# Fitting a minibinder to a metallo-beta-lactamase domain

The surface our binder covers is a patch of largely hydrophobic strands, bordered by loops and a glutamate on a helix. It belongs to a metallo-beta-lactamase domain-containing protein from a Gammaproteobacteria bacterium. The binder, 66 residues long, lays two helices across it.

Target sequence: MNEAEYTLKVIHTPGHASNHLCFLLEEEKLIFTGDHIMDGSTVVIAPPDGNMKQYIDSLELLKELDLKYIAPGHGNVLENPHSVVDWIVGHRMYREKKVIDSITEASKATIDELIYSVYDDVDKNLYGIAKYSLEAHLNKLIEEDRVLKDKDNYFWKG

Starting binder: MDLERMEKLMRRIIPDTEKEIADLKAGNFTGMTDAEAAEQIDILERLLKLPRRFLRNVLREMRAQQ

Predicted starting complex, target first:
Amino acid sequence: MNEAEYTLKVIHTPGHASNHLCFLLEEEKLIFTGDHIMDGSTVVIAPPDGNMKQYIDSLELLKELDLKYIAPGHGNVLENPHSVVDWIVGHRMYREKKVIDSITEASKATIDELIYSVYDDVDKNLYGIAKYSLEAHLNKLIEEDRVLKDKDNYFWKG
Amino acid sequence: MDLERMEKLMRRIIPDTEKEIADLKAGNFTGMTDAEAAEQIDILERLLKLPRRFLRNVLREMRAQQ
Repeated sequence: MNEAEYTLKVIHTPGHASNHLCFLLEEEKLIFTGDHIMDGSTVVIAPPDGNMKQYIDSLELLKELDLKYIAPGHGNVLENPHSVVDWIVGHRMYREKKVIDSITEASKATIDELIYSVYDDVDKNLYGIAKYSLEAHLNKLIEEDRVLKDKDNYFWKG
Repeated sequence: MDLERMEKLMRRIIPDTEKEIADLKAGNFTGMTDAEAAEQIDILERLLKLPRRFLRNVLREMRAQQ
């Protein structure tokens, strides 16, 4: 009987959900990422349980691990985990830059006003889901003291 | 990736995890409170979904190579 030892480590990776966990199979340098990273699908970050700052921080944490493979929640195994993380973070930062540019220009705006400029490159059929992502980016900017919310209005603070 | 090694590992991890869950649910544990055991069950049940899905994908890929 071949009884090679395996080690599974639990890693707390909040972002998609506050209690989200990844599982690292150390010997194979393989991380099971569940809903933290999916192949071919965008992870939905929906407030209040979803948090964009935590999501990005949890992604960056993966770059500190000795990894060869990502086993995503859906889709095929991904190689080059460092590049996968950089691509996802880059995509989120690109969107956040559009949020910043849009609210800076408007000085005061609601989500319904911002959605058209921030997601001008996305099919309007997806705006229902995109509004969750927009709110998550705004919440991150609020946490960073760059945006203020009063009722339904968001204000640029700098 | 070595698909045969991954299959063998998942076929060990999955039943090992299933047994640990069953033992915890049956009260077969020492050195933890009931609340801690419930938390561990939750963690292991969430863990179990991922190796199961991964094994399914590994088997599919191995069949496609025949």

Structures and outcomes alike are computational: a prediction, not an assay, decides each verdict. Every candidate makes a change to the best binder so far, which we call the template, and is compared with it.

## 1. M10→Y

Does M10→Y bring about stronger binding than the starting template has?

Prediction: No, binding weakens sharply.

M10, in the binder's first helix, rests against F32 on a target strand. With tyrosine there, the binder cannot be placed with confidence, so we have no new contacts to read. Perhaps a rigid ring with a polar tip cannot fit where flexible methionine does. We keep M10.

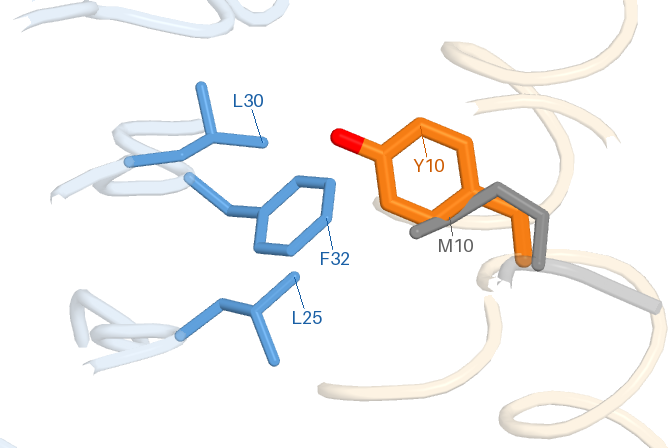
M10→Y near target L25, L30 and F32, with the old side chain gray, the new one orange and target residues blue. In every panel, a dashed line is a polar contact in that particular model; a bond that most other predictions lack is treated as absent in the text.

## 2. R46→Q

Does R46→Q improve complementarity with the target?

Prediction: No, binding is essentially unchanged.

From the binder's second helix, R46 hydrogen-bonds to the backbone of target N19 and lies against L21. The shorter, neutral glutamine gives up both and meets target F23 instead. Either the new contact compensates or the old ones matter little. The template stands.

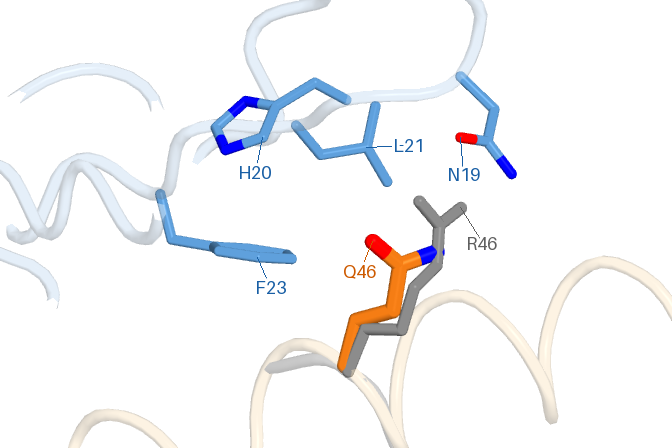
R46→Q with target N19, H20, L21 and F23.

## 3. R5→H

Would the R5→H variant bind less well than the template?

Prediction: No, about as well.

R5, in the first helix, leans on target E28 and forms a salt bridge with it. Histidine offers E28 a hydrogen bond instead, while binder L9 picks up contacts with target Y6 and L25. A full positive charge seems optional here, though the extra packing could mask a cost. R5 stays.

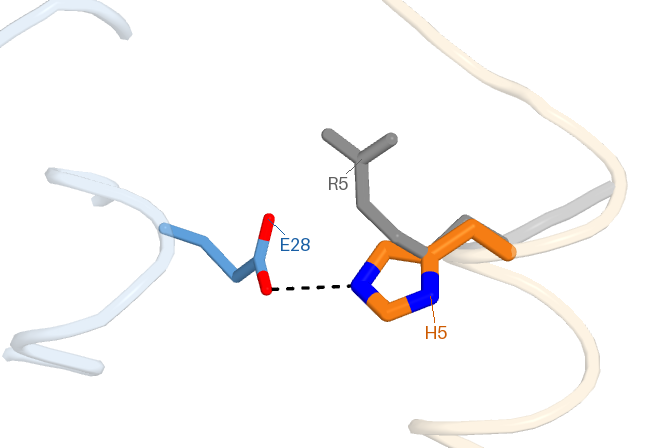
R5→H beside target E28.

## 4. D16→E

Does D16→E give stronger binding?

Prediction: No, binding roughly matches the template's.

D16, farther along the first helix, touches Y6 in the target's N-terminal loop and hydrogen-bonds to it. Glutamate does the same, carrying its carboxylate on a side chain one carbon longer. The site apparently tolerates that extra reach. We retain D16.

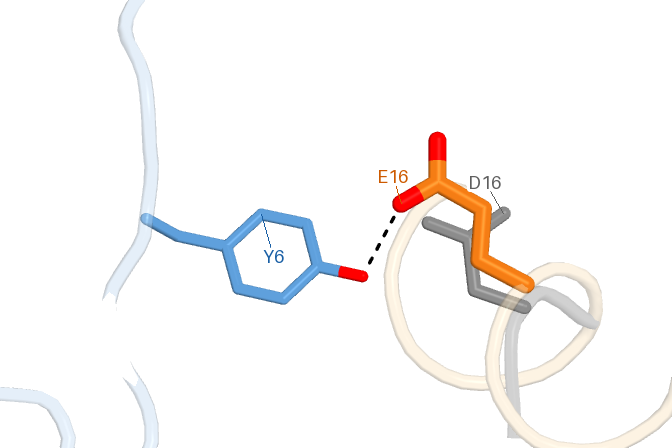
D16→E beside target Y6.

## 5. R53→Y

Does R53→Y make a better fit at the interface?

Prediction: Yes, binding improves.

In the second helix, R53 lies against target G73 and hydrogen-bonds to its backbone. Tyrosine engages the same loop farther along, resting on H74 and bonding to the backbone of G75. Binder N57 also gains a hydrogen bond to that backbone.

Glycines leave a loop's backbone accessible, and tyrosine plausibly suits this one by pairing a broad ring with a hydrogen-bonding hydroxyl. This candidate becomes the template.

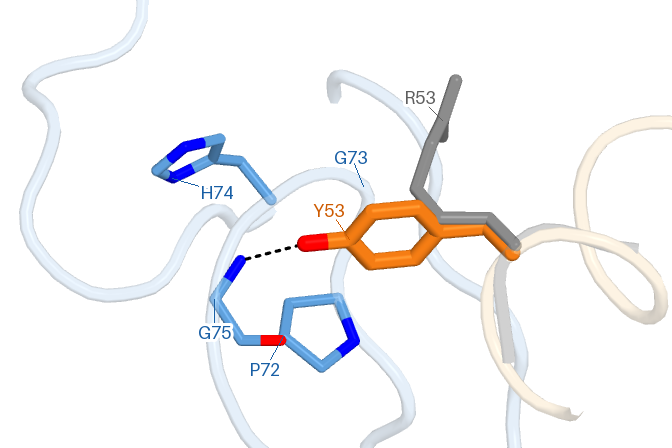
R53→Y with target P72, G73, H74 and G75.

## 6. D16→V

Would D16→V leave the binder holding the target less well?

Prediction: Yes, less well.

Binder D16 hydrogen-bonds to target Y6, whereas valine has no polar side-chain group and only grazes it. Since glutamate preserves both the bond and the predicted binding, we can infer that a hydrogen-bond partner matters here. Valine's poorer fit to helices may contribute too. D16 stays.

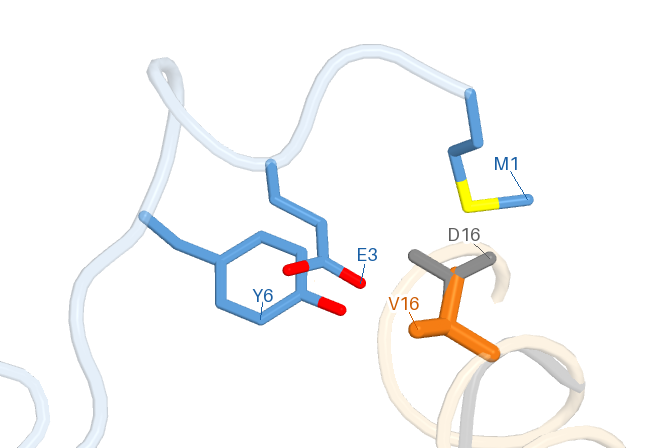
D16→V with target M1, E3 and Y6.

## 7. Y53→Q

Does Y53→Q strengthen binding beyond the template's?

Prediction: No, binding weakens.

Tyrosine's contact with target H74 and its bond to the G75 backbone disappear, and glutamine merely brushes G73. Binder I43 also loses touch with target F23. Arginine and glutamine can both form hydrogen bonds, yet both trail tyrosine, which suggests that the ring's shape and its placement of the hydroxyl count. We keep Y53.

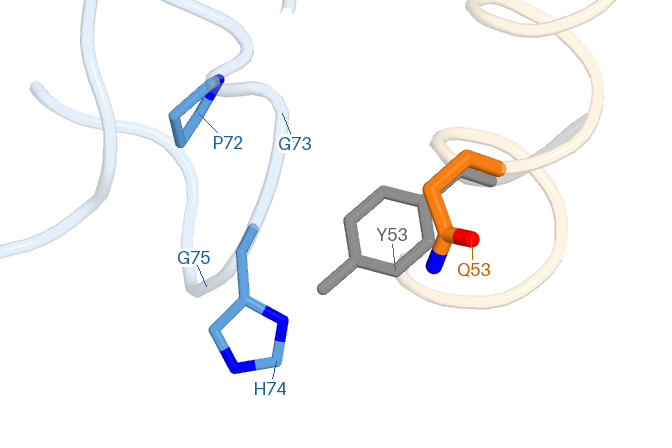
Y53→Q with target P72, G73, H74 and G75.

## 8. N57→T

Does N57→T improve complementarity?

Prediction: No, binding stays much the same.

N57 sits one helical turn beyond binder Y53 and hydrogen-bonds to the backbone of target G75. Threonine loses that bond and scarcely reaches G75. So what explains the gain from R53→Y? Probably the tyrosine's own contacts, since the accompanying N57 bond appears dispensable. The template is unchanged.

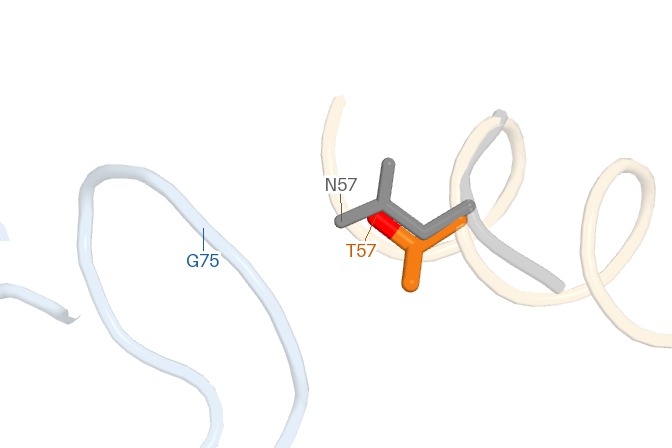
N57→T beside target G75.

## 9. L47→A

Would the L47→A variant bind less well?

Prediction: Yes, less well.

L47, in the second helix, sits against L8 and F23 on the target's strands. Alanine still touches F23 but no longer reaches L8, and binder I13 loses L8 as well. Trimming leucine to a methyl group likely leaves this hydrophobic patch underfilled. L47 remains.

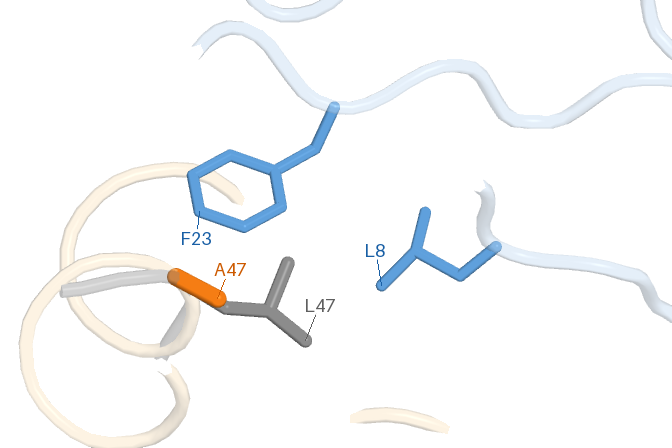
L47→A with target L8 and F23.

## 10. R12→V

Does R12→V bring about stronger binding?

Prediction: No, binding is on a par with the template's.

In the current template, R12 of the first helix forms a salt bridge with target E5 and rests on Y6. Valine gives up the bridge but nestles against N2, A4 and Y6, while binder I13 loses target L8. Packing against this loop seems an adequate substitute for charge. We retain R12.

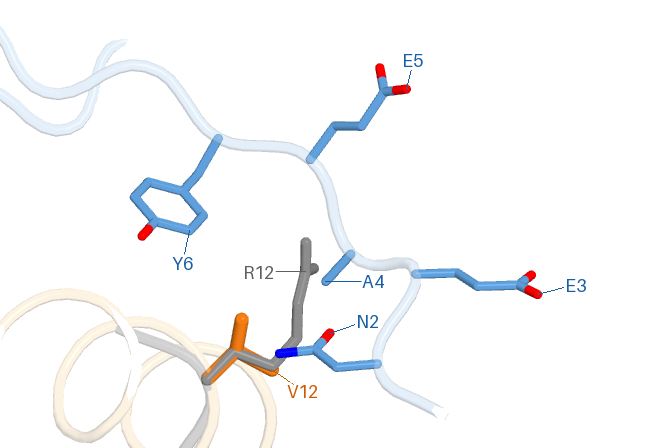
R12→V with target N2, E3, A4, E5 and Y6.

## 11. R46→Q

With Y53 now in the binder, does R46→Q improve the fit?

Prediction: No, binding hardly moves.

Again the hydrogen bond to the backbone of target N19 is lost. This time glutamine keeps contact with L21 while adding F23. The same outcome in two templates suggests that the design does not depend on arginine's bond. R46 stays.

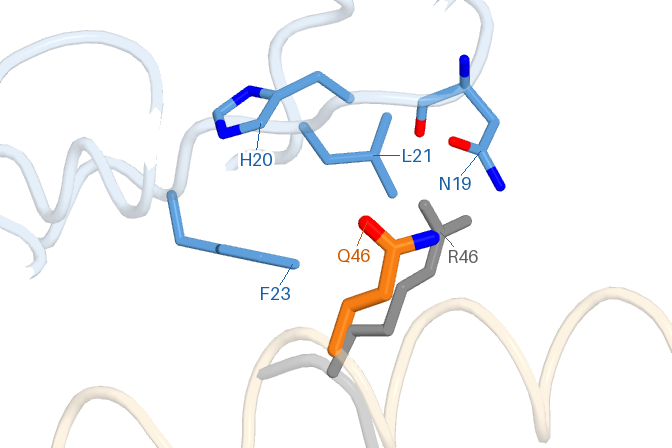
R46→Q in the Y53 template, with target N19, H20, L21 and F23.

## 12. A38→E

Would A38→E make the binder hold less well?

Prediction: No, about as well.

At position 38 in the second helix, neither alanine nor glutamate makes a consistent contact with the target. The added negative charge presumably has nothing to pair with or disturb. The template keeps A38.

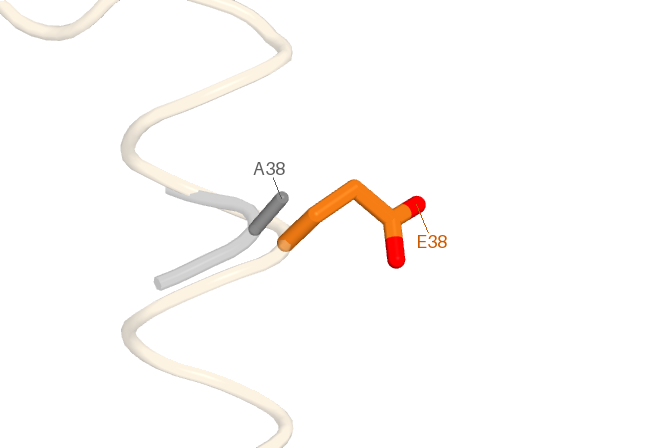
A38→E, with no target residue close enough to be drawn.

## 13. M6→G

Does M6→G lead to stronger binding?

Prediction: No, binding becomes much weaker.

M6, in the first helix, lies against target E28, and glycine makes no lasting contact. The effects spread: binder M1 leaves target V77 and meets L30, and binder I43 loses target F23. Glycine removes the side chain and also tends to destabilize helices, so the cost may reflect both lost packing and a less settled binder. We keep M6.

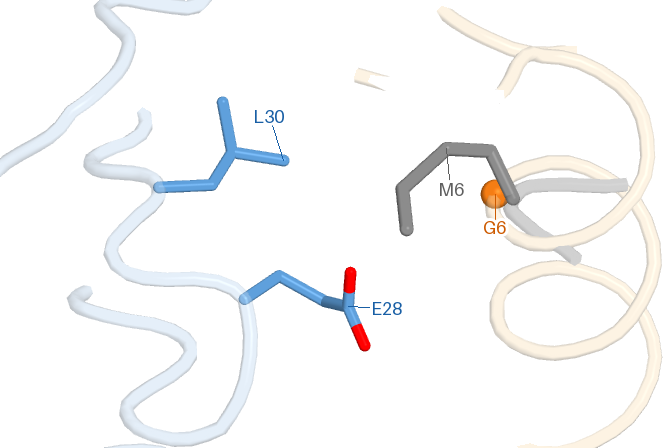
M6→G with target E28 and L30.

## 14. P51→L

Does P51→L improve complementarity at the interface?

Prediction: Yes, binding improves.

P51, in the second helix, only skims target F32. Leucine settles against that aromatic ring, although binder I13 loses contact with target L8. Better hydrophobic packing is a likely reason for the gain. Replacing proline also restores a backbone NH, which may help the helix. This candidate, carrying Y53 and L51, becomes the template.

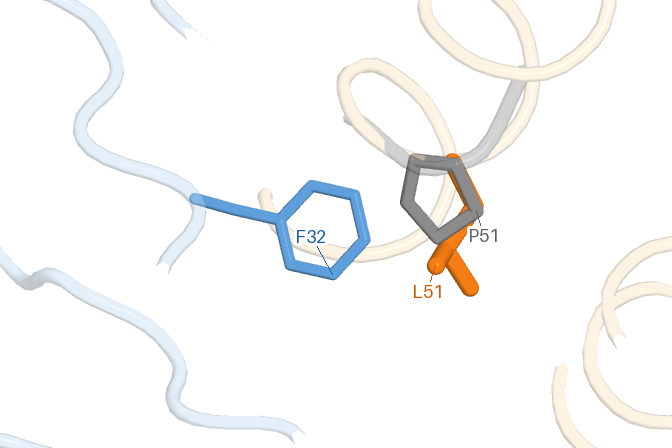
P51→L beside target F32.

## 15. R12→K

Would the R12→K variant bind less well than this template?

Prediction: No, about as well.

Here binder R12 hydrogen-bonds to the backbone of target A4 and rests on Y6. Lysine touches both without that bond. Arginine, valine and lysine all contact Y6, so that packing may matter more than arginine's polar partners, which shift between templates. R12 stays.

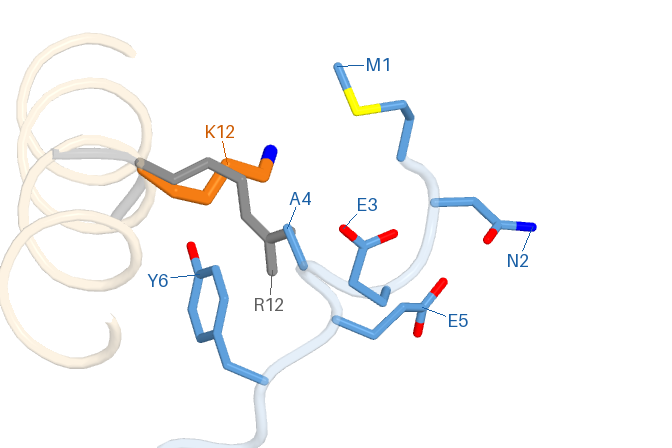
R12→K with target M1, N2, E3, A4, E5 and Y6.

## 16. L51→V

Does L51→V give stronger binding?

Prediction: No, binding is comparable to the template's.

Valine, like leucine, sits against target F32. Elsewhere, binder R5, I13 and R46 gain packing with target E28, L8 and F23 respectively, without a clear net benefit. It seems that either branched hydrophobic side chain can supply what proline lacks. We keep L51.

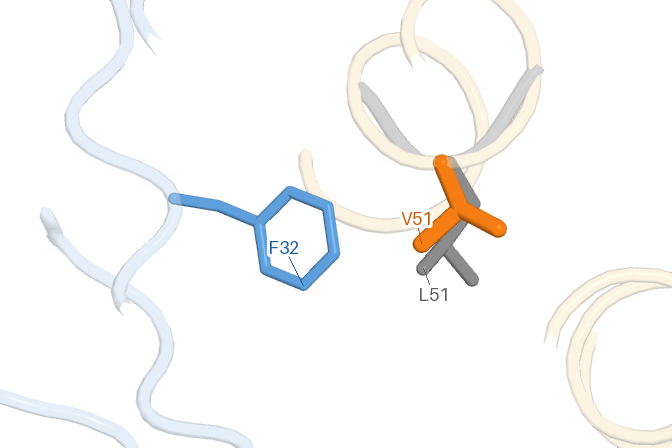
L51→V beside target F32.

## What does this target want from a binder?

The best design carries P51→L/R53→Y. It is predicted to bind far better than the starting binder, with a confidently modelled interface.

Final binder: MDLERMEKLMRRIIPDTEKEIADLKAGNFTGMTDAEAAEQIDILERLLKLLRYFLRNVLREMRAQQ

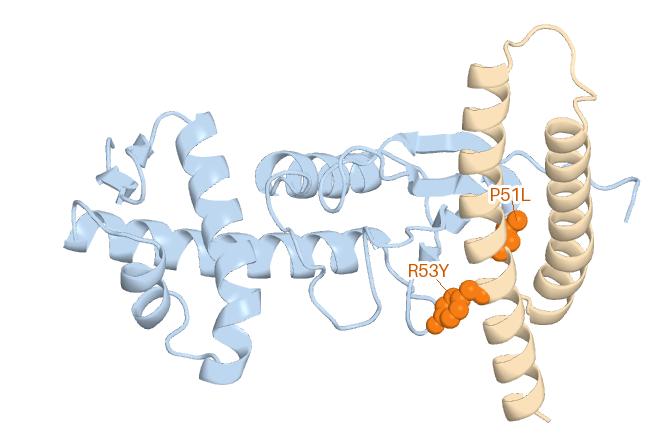
The whole final complex, with the target pale blue, the binder pale orange and the side chains that differ from the start as orange spheres.

The predictions favor hydrophobic side chains that cover the target's strands: binder L47 on F23, M10 on F32, and leucine or valine at 51, also on F32. Binder I13, I43, L50 and F54 extend this packing, but go unchanged throughout, so their individual worth is unknown.

Around that patch, the predictions favor tyrosine at binder position 53, against target H74 and the G75 backbone; aspartate or glutamate at 16, bonding to target Y6; and methionine at 6, beside target E28. Binder positions 5, 12, 38, 46 and 57 tolerate the changes tried, even where a salt bridge or hydrogen bond is lost.

Above all, the predictions argue against tyrosine at binder position 10 and glycine at 6. They also disfavor valine at 16, alanine at 47, proline at 51, and arginine or glutamine in place of Y53.